The target was a DUF1902 domain-containing protein from Campylobacterales: MPAIFTANVEESDNDTWVIRLTDTEDTRQVICKDMDDFSKQLALMSEDYGSDIEVQWSKDDDVTDEHFYELHQQMAKIKEDLDLDD

The starting binder was a nanobody (VHH), numbered here sequentially: QVQLVETGGGLVQPGGSLRLSCTASGFTYFFDDENWVRQAPGKGLEWLSLISVFDGEKSYADSVKGRFTISRDNAKNTLYLQMNSLQPDDTAVYFCARSFWGTPPDNPEAFEHWGQGTQVTVSS

Folding the sequences together gives this model.
């Protein structure tokens, strides 16, 4: 069974958004300001689990279409960078 | 890389039911939709169903709508396909596959991660 993390997208102050990253095994939680921060925090939080991890995404109902589009663009960038690093 | 394994295939009589499972292990991309696809003997890939990564919205091909149900158990990290009212032309190898969020299902050859498949045979 992989270690399961949840990632919830939330509106934040000043027309911004954040990602609430939670380790479901021990309930550790951090707030990530963008996908680059998310990637860094996930790597740190998952050190003890190795590579067998899963992230389950959700978002709050009030996340704007514009912010969700920004998230999608950042995710696509991260995916592209990971493919190149293979 | 993610590894996907399907289980639950087998031989079943017409009108019968089966539930397929797909378990994932290894590193996964963060925001993939989860899909079921089948391939009947001598035929191409047929997309059957997906469950969306963000909102859990479910979609079905017309050929299986009303008979098949996709679901996910987040605690077990397991994807399911419940298949009811099975008929001989449902005979196929069934695959789970992951696609980047927003990929149209009309070209399943483009999906990025695939399991090895599980055989379903519907016969008297």

All structures and binding changes were computed by a predictive model, not measured.

## Step 1: F100H

Phe100, in the binder's CDR3, lay against target His72, Ala76 and Lys79. The F100H form was predicted to perform far worse than the starting design, which remained the baseline. The model could not place it reliably. The smaller, more polar histidine probably covered this stretch of helix poorly.

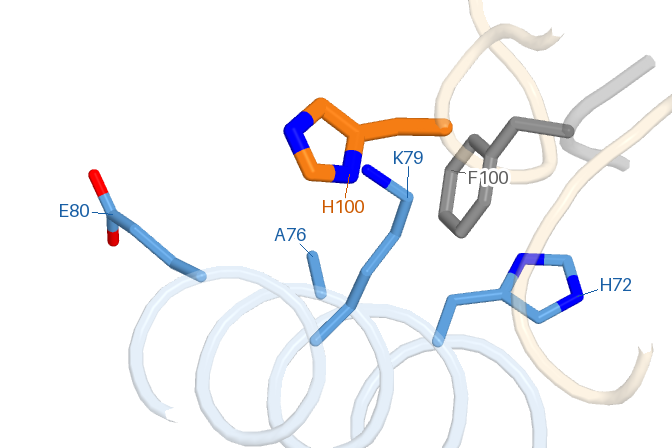
F100H beside target His72, Ala76, Lys79 and Glu80, with the old side chain gray, the new one orange and target residues blue. Dashes in these pictures mark polar contacts in a single prediction; the text follows the consensus of the predictions, so the two can differ.

## Step 2: R98W

CDR3 Arg98 only grazed target Glu54. With R98W, predicted binding went down, and the mutation was dropped. No dependable complex emerged, and so faint a contact explained little, though the charge may have mattered near the glutamate.

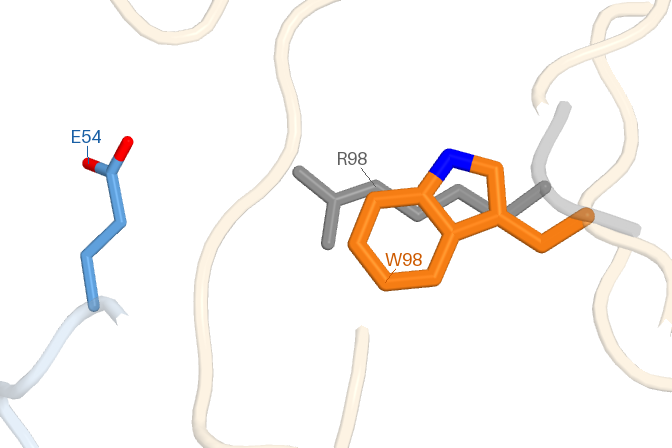
R98W beside target Glu54.

## Step 3: F54E

CDR2 Phe54 sat among target Trp57, Ser58, Phe68, Leu71 and Met75. Once F54E was made, binding was expected to be poorer, so Phe54 stayed. The variant's placement was uncertain, but burying a carboxylate in this largely hydrophobic patch was probably costly.

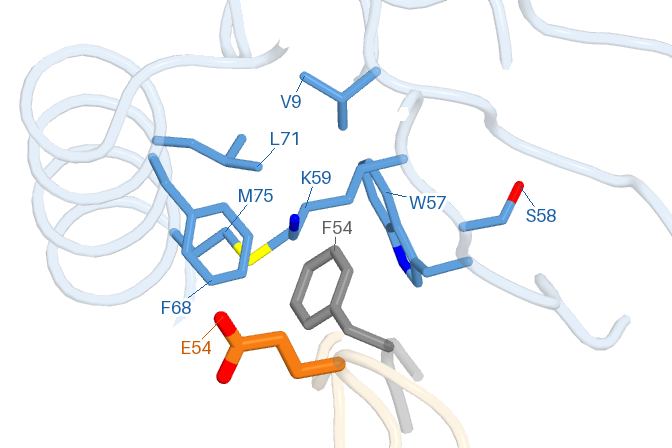
F54E laid onto the earlier design's pose, with target residues including Trp57, Phe68, Leu71 and Met75.

## Step 4: T28K

CDR1 Thr28 formed a hydrogen bond with target Glu54. According to the model, T28K likely enhanced binding, and it entered the baseline.

Lys28 rested against target Leu82. Binder Tyr29 gained a hydrogen bond to target Lys79, while binder Phe27 lost its backbone pairing with target Ser51. The lysine made no salt bridge here, so the benefit may have come from a resettling of the loop.

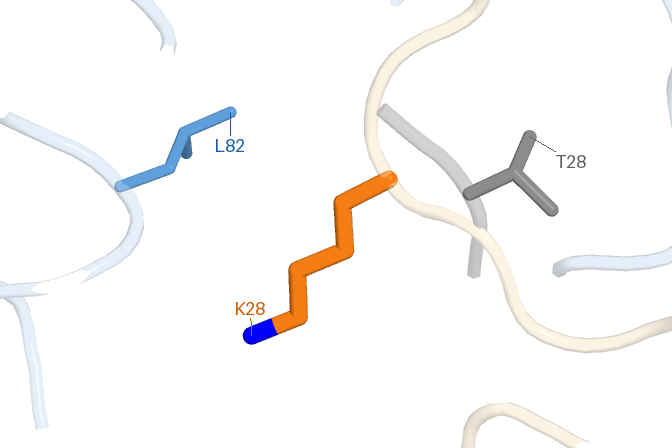
T28K beside target Leu82, with the old binder laid onto the new pose.

## Step 5: K28T, F30G, W101P

Binder Lys28 touched target Leu82. CDR1 Phe30 met target Leu42, Ile53, Glu54 and Val55, with a backbone hydrogen bond to Trp57. CDR3 Trp101 covered target Phe68, His72 and Met75, with a backbone hydrogen bond to His72.

As modelled, K28T, F30G and W101P together were a large loss for binding, and the baseline stood. The complex was left unresolved. Altering both loops at once may have removed too much support, but no single mutation could be blamed.

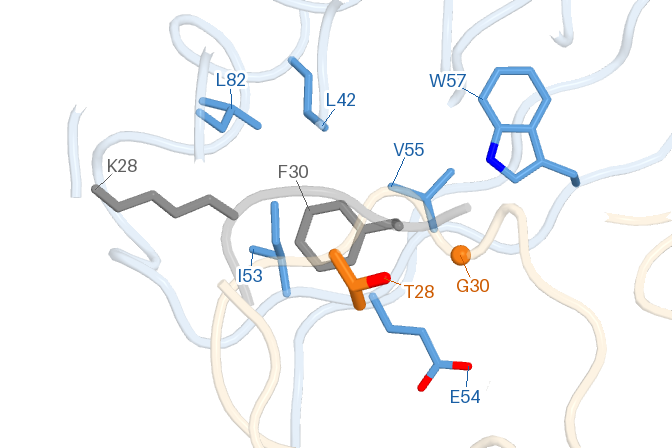
F30G and K28T with target Leu42, Ile53, Glu54, Val55, Trp57 and Leu82.

## Step 6: F100Y

Binder Phe100 contacted target His72, Met75, Ala76 and Lys79. The F100Y form was predicted to perform far worse than the baseline and was set aside. It gave no trustworthy structure. The added hydroxyl may have been hard to accommodate with the surrounding loops as they then were.

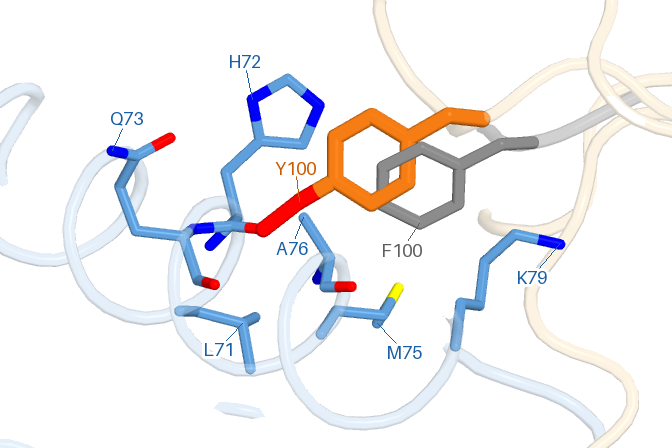
F100Y with target residues including His72, Met75, Ala76 and Lys79.

## Step 7: D32G

CDR1 Asp32 formed a salt bridge with target Lys79. With D32G, computed binding fell sharply, so the aspartate was retained. The model settled on no clear arrangement. Glycine removed the charge needed for that pairing and may also have loosened the loop.

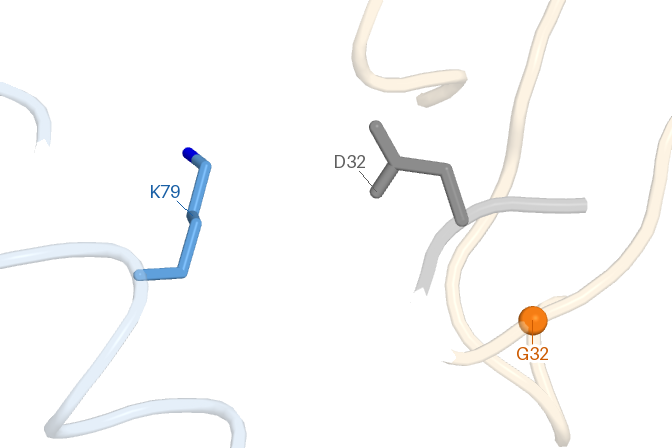
D32G beside target Lys79.

## Step 8: Y29F

CDR1 Tyr29 hydrogen-bonded to target Lys79 and leaned on both it and Leu82. With Y29F made, binding was expected to be comparable, and the baseline kept tyrosine. Phe29 lay against target Ile78 and Leu82, suggesting that the ring mattered more than the hydroxyl in this setting.

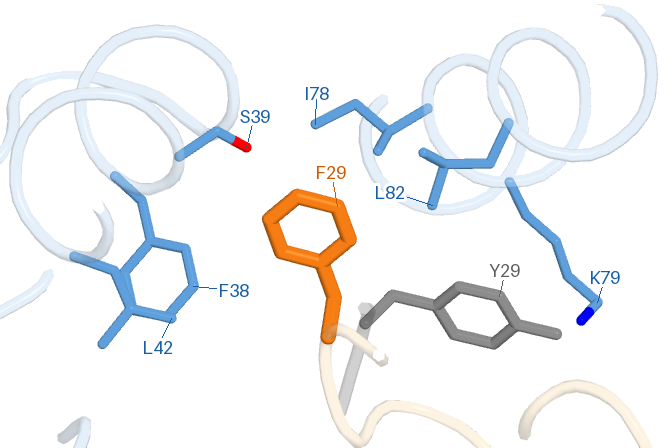
Y29F with target Phe38, Ser39, Leu42, Ile78, Lys79 and Leu82.

## Step 9: Y29A, F30V, F54Y

Binder Tyr29 touched target Lys79 and Leu82, binder Phe30 met target Leu42 and the strand around Val55, and binder Phe54 occupied the target's Trp57 patch. By the model's account, Y29A, F30V and F54Y likely diminished binding greatly, and none was kept.

The new contacts could not be assigned. Losing hydrophobic bulk in CDR1 and bringing a hydroxyl into a nonpolar patch were both plausible causes.

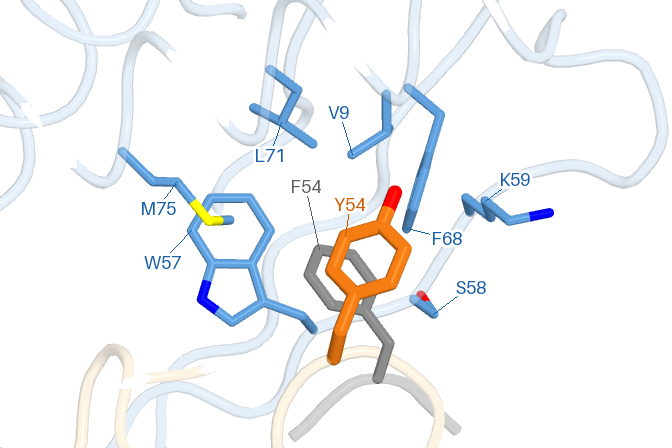
F54Y with target residues including Trp57, Phe68, Leu71 and Met75.

## Step 10: F30G

Binder Phe30 lay against target Leu42, Ile53, Glu54 and Val55, and its backbone bonded to Trp57. On its own, F30G was a predicted gain for binding, and it joined T28K in the baseline.

Gly30 only brushed target Val55 and Trp57, but its neighbours' contacts changed. Binder Gly26 gained backbone hydrogen bonds to target Asp52 and Ile53, binder Phe27 reached target Leu42, and binder Tyr29 let go of target Lys79. A small, flexible residue probably let CDR1 lie better along the target strand. The same mutation had been part of the loss in step 5, showing how a combination could hide a useful change.

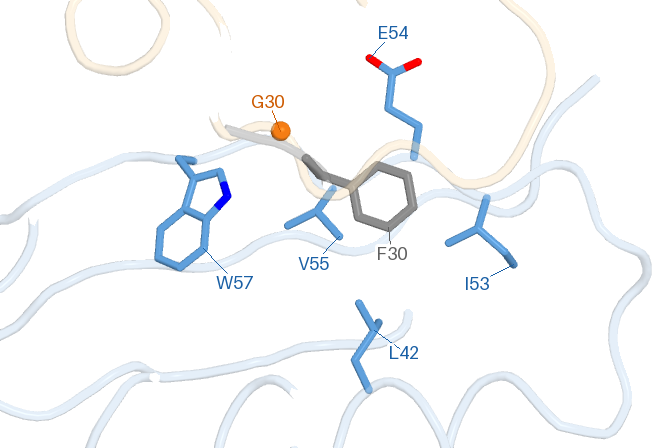
F30G with target Leu42, Ile53, Glu54, Val55 and Trp57.

## Step 11: F100T

Binder Phe100 still covered target His72, Met75, Ala76 and Lys79. The F100T form performed far worse than the baseline in the prediction and was discarded. Its position was ill defined. A short, branched threonine probably could not span the helical turns that the ring reached.

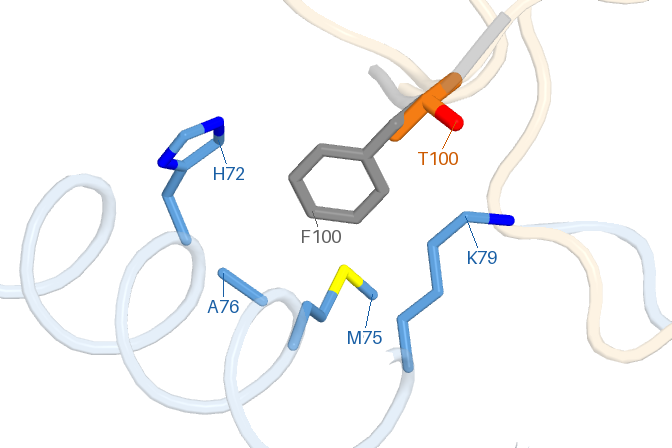
F100T with target His72, Met75, Ala76 and Lys79.

## Step 12: F100Y

F100Y was repeated with Gly30 present, replacing the same ring against target His72, Met75, Ala76 and Lys79. Modelled binding went down, and Phe100 stayed in the baseline.

Tyr100 kept those contacts and hydrogen-bonded to the backbone of target His72 and Ala76. Binder Tyr29 gained a hydrogen bond to target Ser39 and contact with Ile78. However, binder Gly26 lost its bonds to the target strand, and binder Phe27 left target Leu42. These CDR1 losses may have outweighed the new bonds.

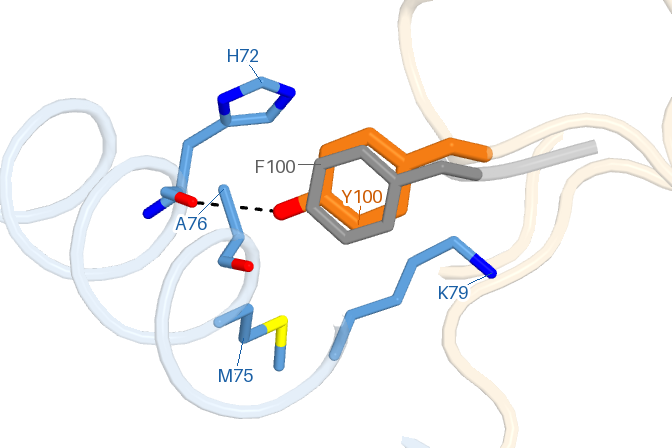
F100Y with target His72, Met75, Ala76 and Lys79.

## Step 13: K28F, Y29M, W101N

Binder Lys28 by now formed a salt bridge with target Asp52 and paired its backbone with Ile53 and Val55. Binder Tyr29 touched target Leu42 and Leu82, with a backbone bond to Trp57. Binder Trp101 covered target Phe68, Leu71, His72 and Met75.

With K28F, Y29M and W101N made, binding was expected to be far poorer, and the set was rejected. No reliable binding mode was found. The lost charge, the lost rings or both may have been responsible.

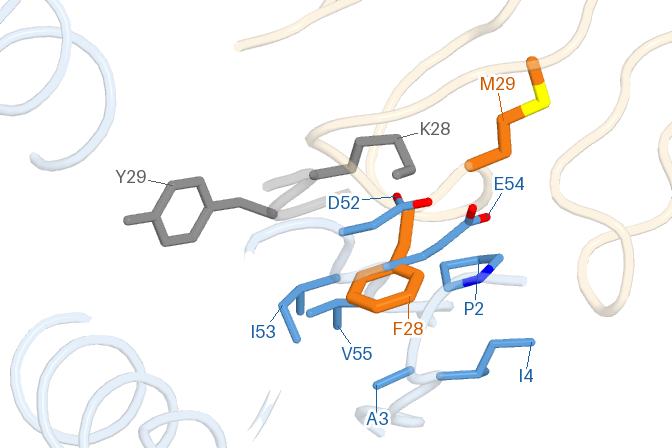
K28F and Y29M laid onto the earlier design's pose, with target residues including Asp52, Ile53, Glu54 and Val55.

## Step 14: Y29N, G30D, F31E

In CDR1, Tyr29 contacted target Leu42 and Leu82, Gly30 skimmed target Val55 and Trp57, and Phe31 nestled among target Met35, Met75, Ile78 and Lys79. The model indicated that Y29N, G30D and F31E likely diminished binding severely, so the baseline held.

The variant could not be positioned with confidence. Taken together, these polar and acidic side chains were probably a poor match for a mostly hydrophobic surface.

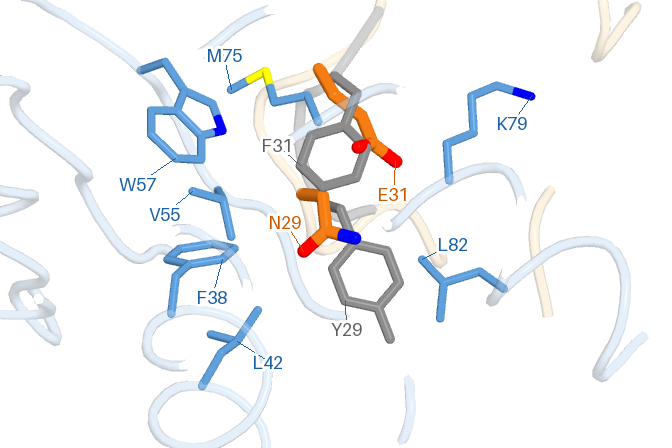
F31E and Y29N laid onto the earlier design's pose, with target residues including Leu42, Trp57, Met75, Lys79 and Leu82.

## Step 15: F27I, F31S, F54M

Binder Phe27 touched target Leu42 and Ile53 and paired its backbone with Ser51. Binder Phe31 and Phe54 occupied the hydrophobic surface around target Met75. F27I, F31S and F54M amounted to a large predicted loss for binding and were not carried forward.

The resulting geometry was uncertain. The replacements probably filled the surface less well than the rings, although their separate effects were unknown.

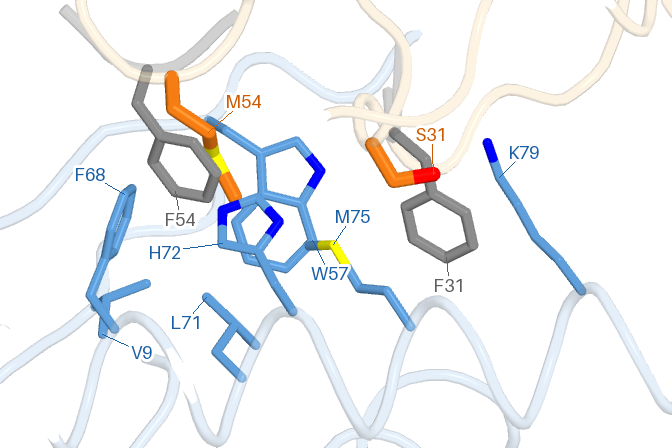
F54M and F31S with target residues including Trp57, Phe68, Leu71, Met75 and Lys79.

## Step 16: G26V

The backbone of CDR1 Gly26 hydrogen-bonded to target Asp52 and Ile53. The G26V form was predicted to perform far worse than the baseline, so glycine remained.

Val26 made only glancing contact with target Ser51 and Asp52, and binder Phe27 lost its hold on target Leu42, Ser51 and Ile53. The branched side chain likely prevented the close approach or backbone shape that glycine allowed.

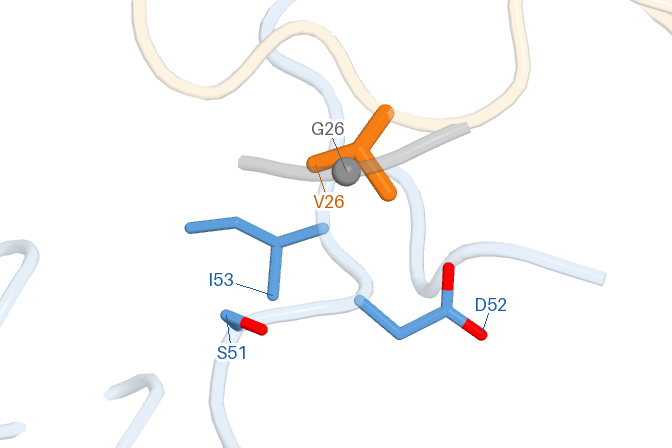
G26V with target Ser51, Asp52 and Ile53.

## Step 17: S52A, F100Y, W101V

CDR2 Ser52 had no consistent target contact. Binder Phe100 lay against target His72, Met75, Ala76 and Lys79, and binder Trp101 against target Phe68, Leu71, His72 and Met75. With S52A, F100Y and W101V, predicted binding went up, and all three entered the baseline.

Binder Ala52 likewise made no lasting contact. Tyr100 hydrogen-bonded to the backbone of target Ala76 and leaned on Lys79, while Val101 scarcely reached target His72 and Met75. Binder Phe31 gained contact with target Trp57, and binder Phe54 exchanged target Ser58 for His72. In the framework, Asn77 gained a hydrogen bond to target Gln56, and Arg72 lost its salt bridge with target Glu54.

Since F100Y alone had been unfavorable, the gain depended on one or both accompanying mutations. A smaller residue 101 may have made room for the binder's rings to settle, but no variant isolated that effect.

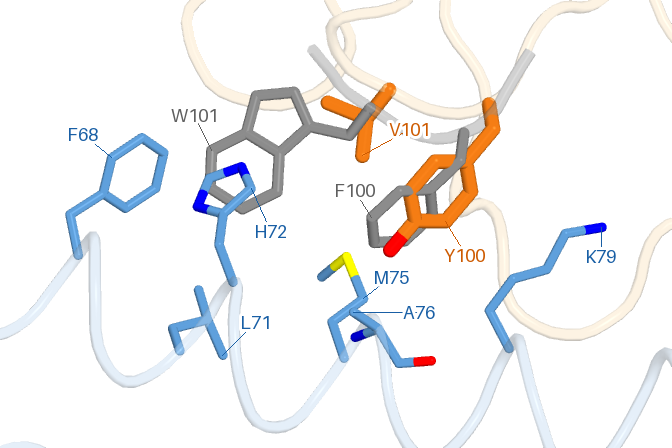
F100Y and W101V with target Phe68, Leu71, His72, Met75, Ala76 and Lys79.

## The resulting design and the target's preferences

The best design overall carried T28K, F30G, S52A, F100Y and W101V and was predicted to bind far better than the start: QVQLVETGGGLVQPGGSLRLSCTASGFKYGFDDENWVRQAPGKGLEWLSLIAVFDGEKSYADSVKGRFTISRDNAKNTLYLQMNSLQPDDTAVYFCARSYVGTPPDNPEAFEHWGQGTQVTVSS

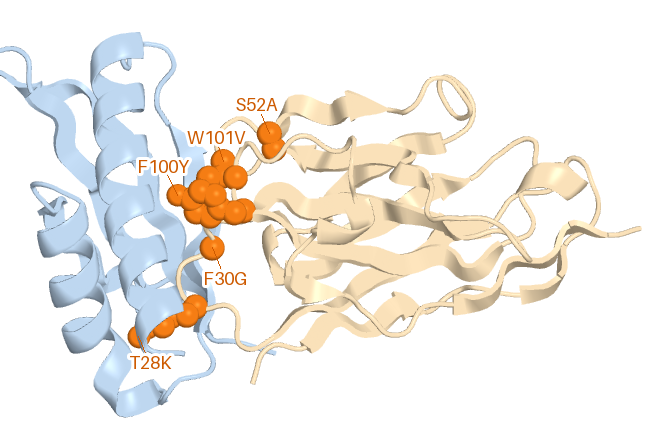
The whole final complex, with the target pale blue, the binder pale orange and side chains that differ from the start as orange spheres.

The predictions favored aromatic binder residues over the target's hydrophobic surface. Tyr29 met target Phe38, Leu42 and Leu82; Phe31 met target Met35, Trp57, Met75 and Ile78; and Phe54 met target Trp57, Phe68, Leu71, His72 and Met75. Phenylalanine served about as well at binder position 29 when tried. Position 100 favored phenylalanine, with tyrosine succeeding only alongside S52A and W101V.

Along the target strand from Asp52 to Val55, the predictions favored CDR1 backbone bonding, with glycine at binder positions 26 and 30 and lysine at 28. Binder Asp32 was worth retaining. Polar contacts completed the final interface: binder Asn74 and Asn77 bonded to target Gln56, while binder Arg98 and Glu112 formed salt bridges with target Glu54 and Lys79, respectively.

The predictions argued against valine at binder position 26, glycine at 32, glutamate at 54, tryptophan at 98, and histidine or threonine at 100, as well as against stripping several aromatic rings from the interface at once.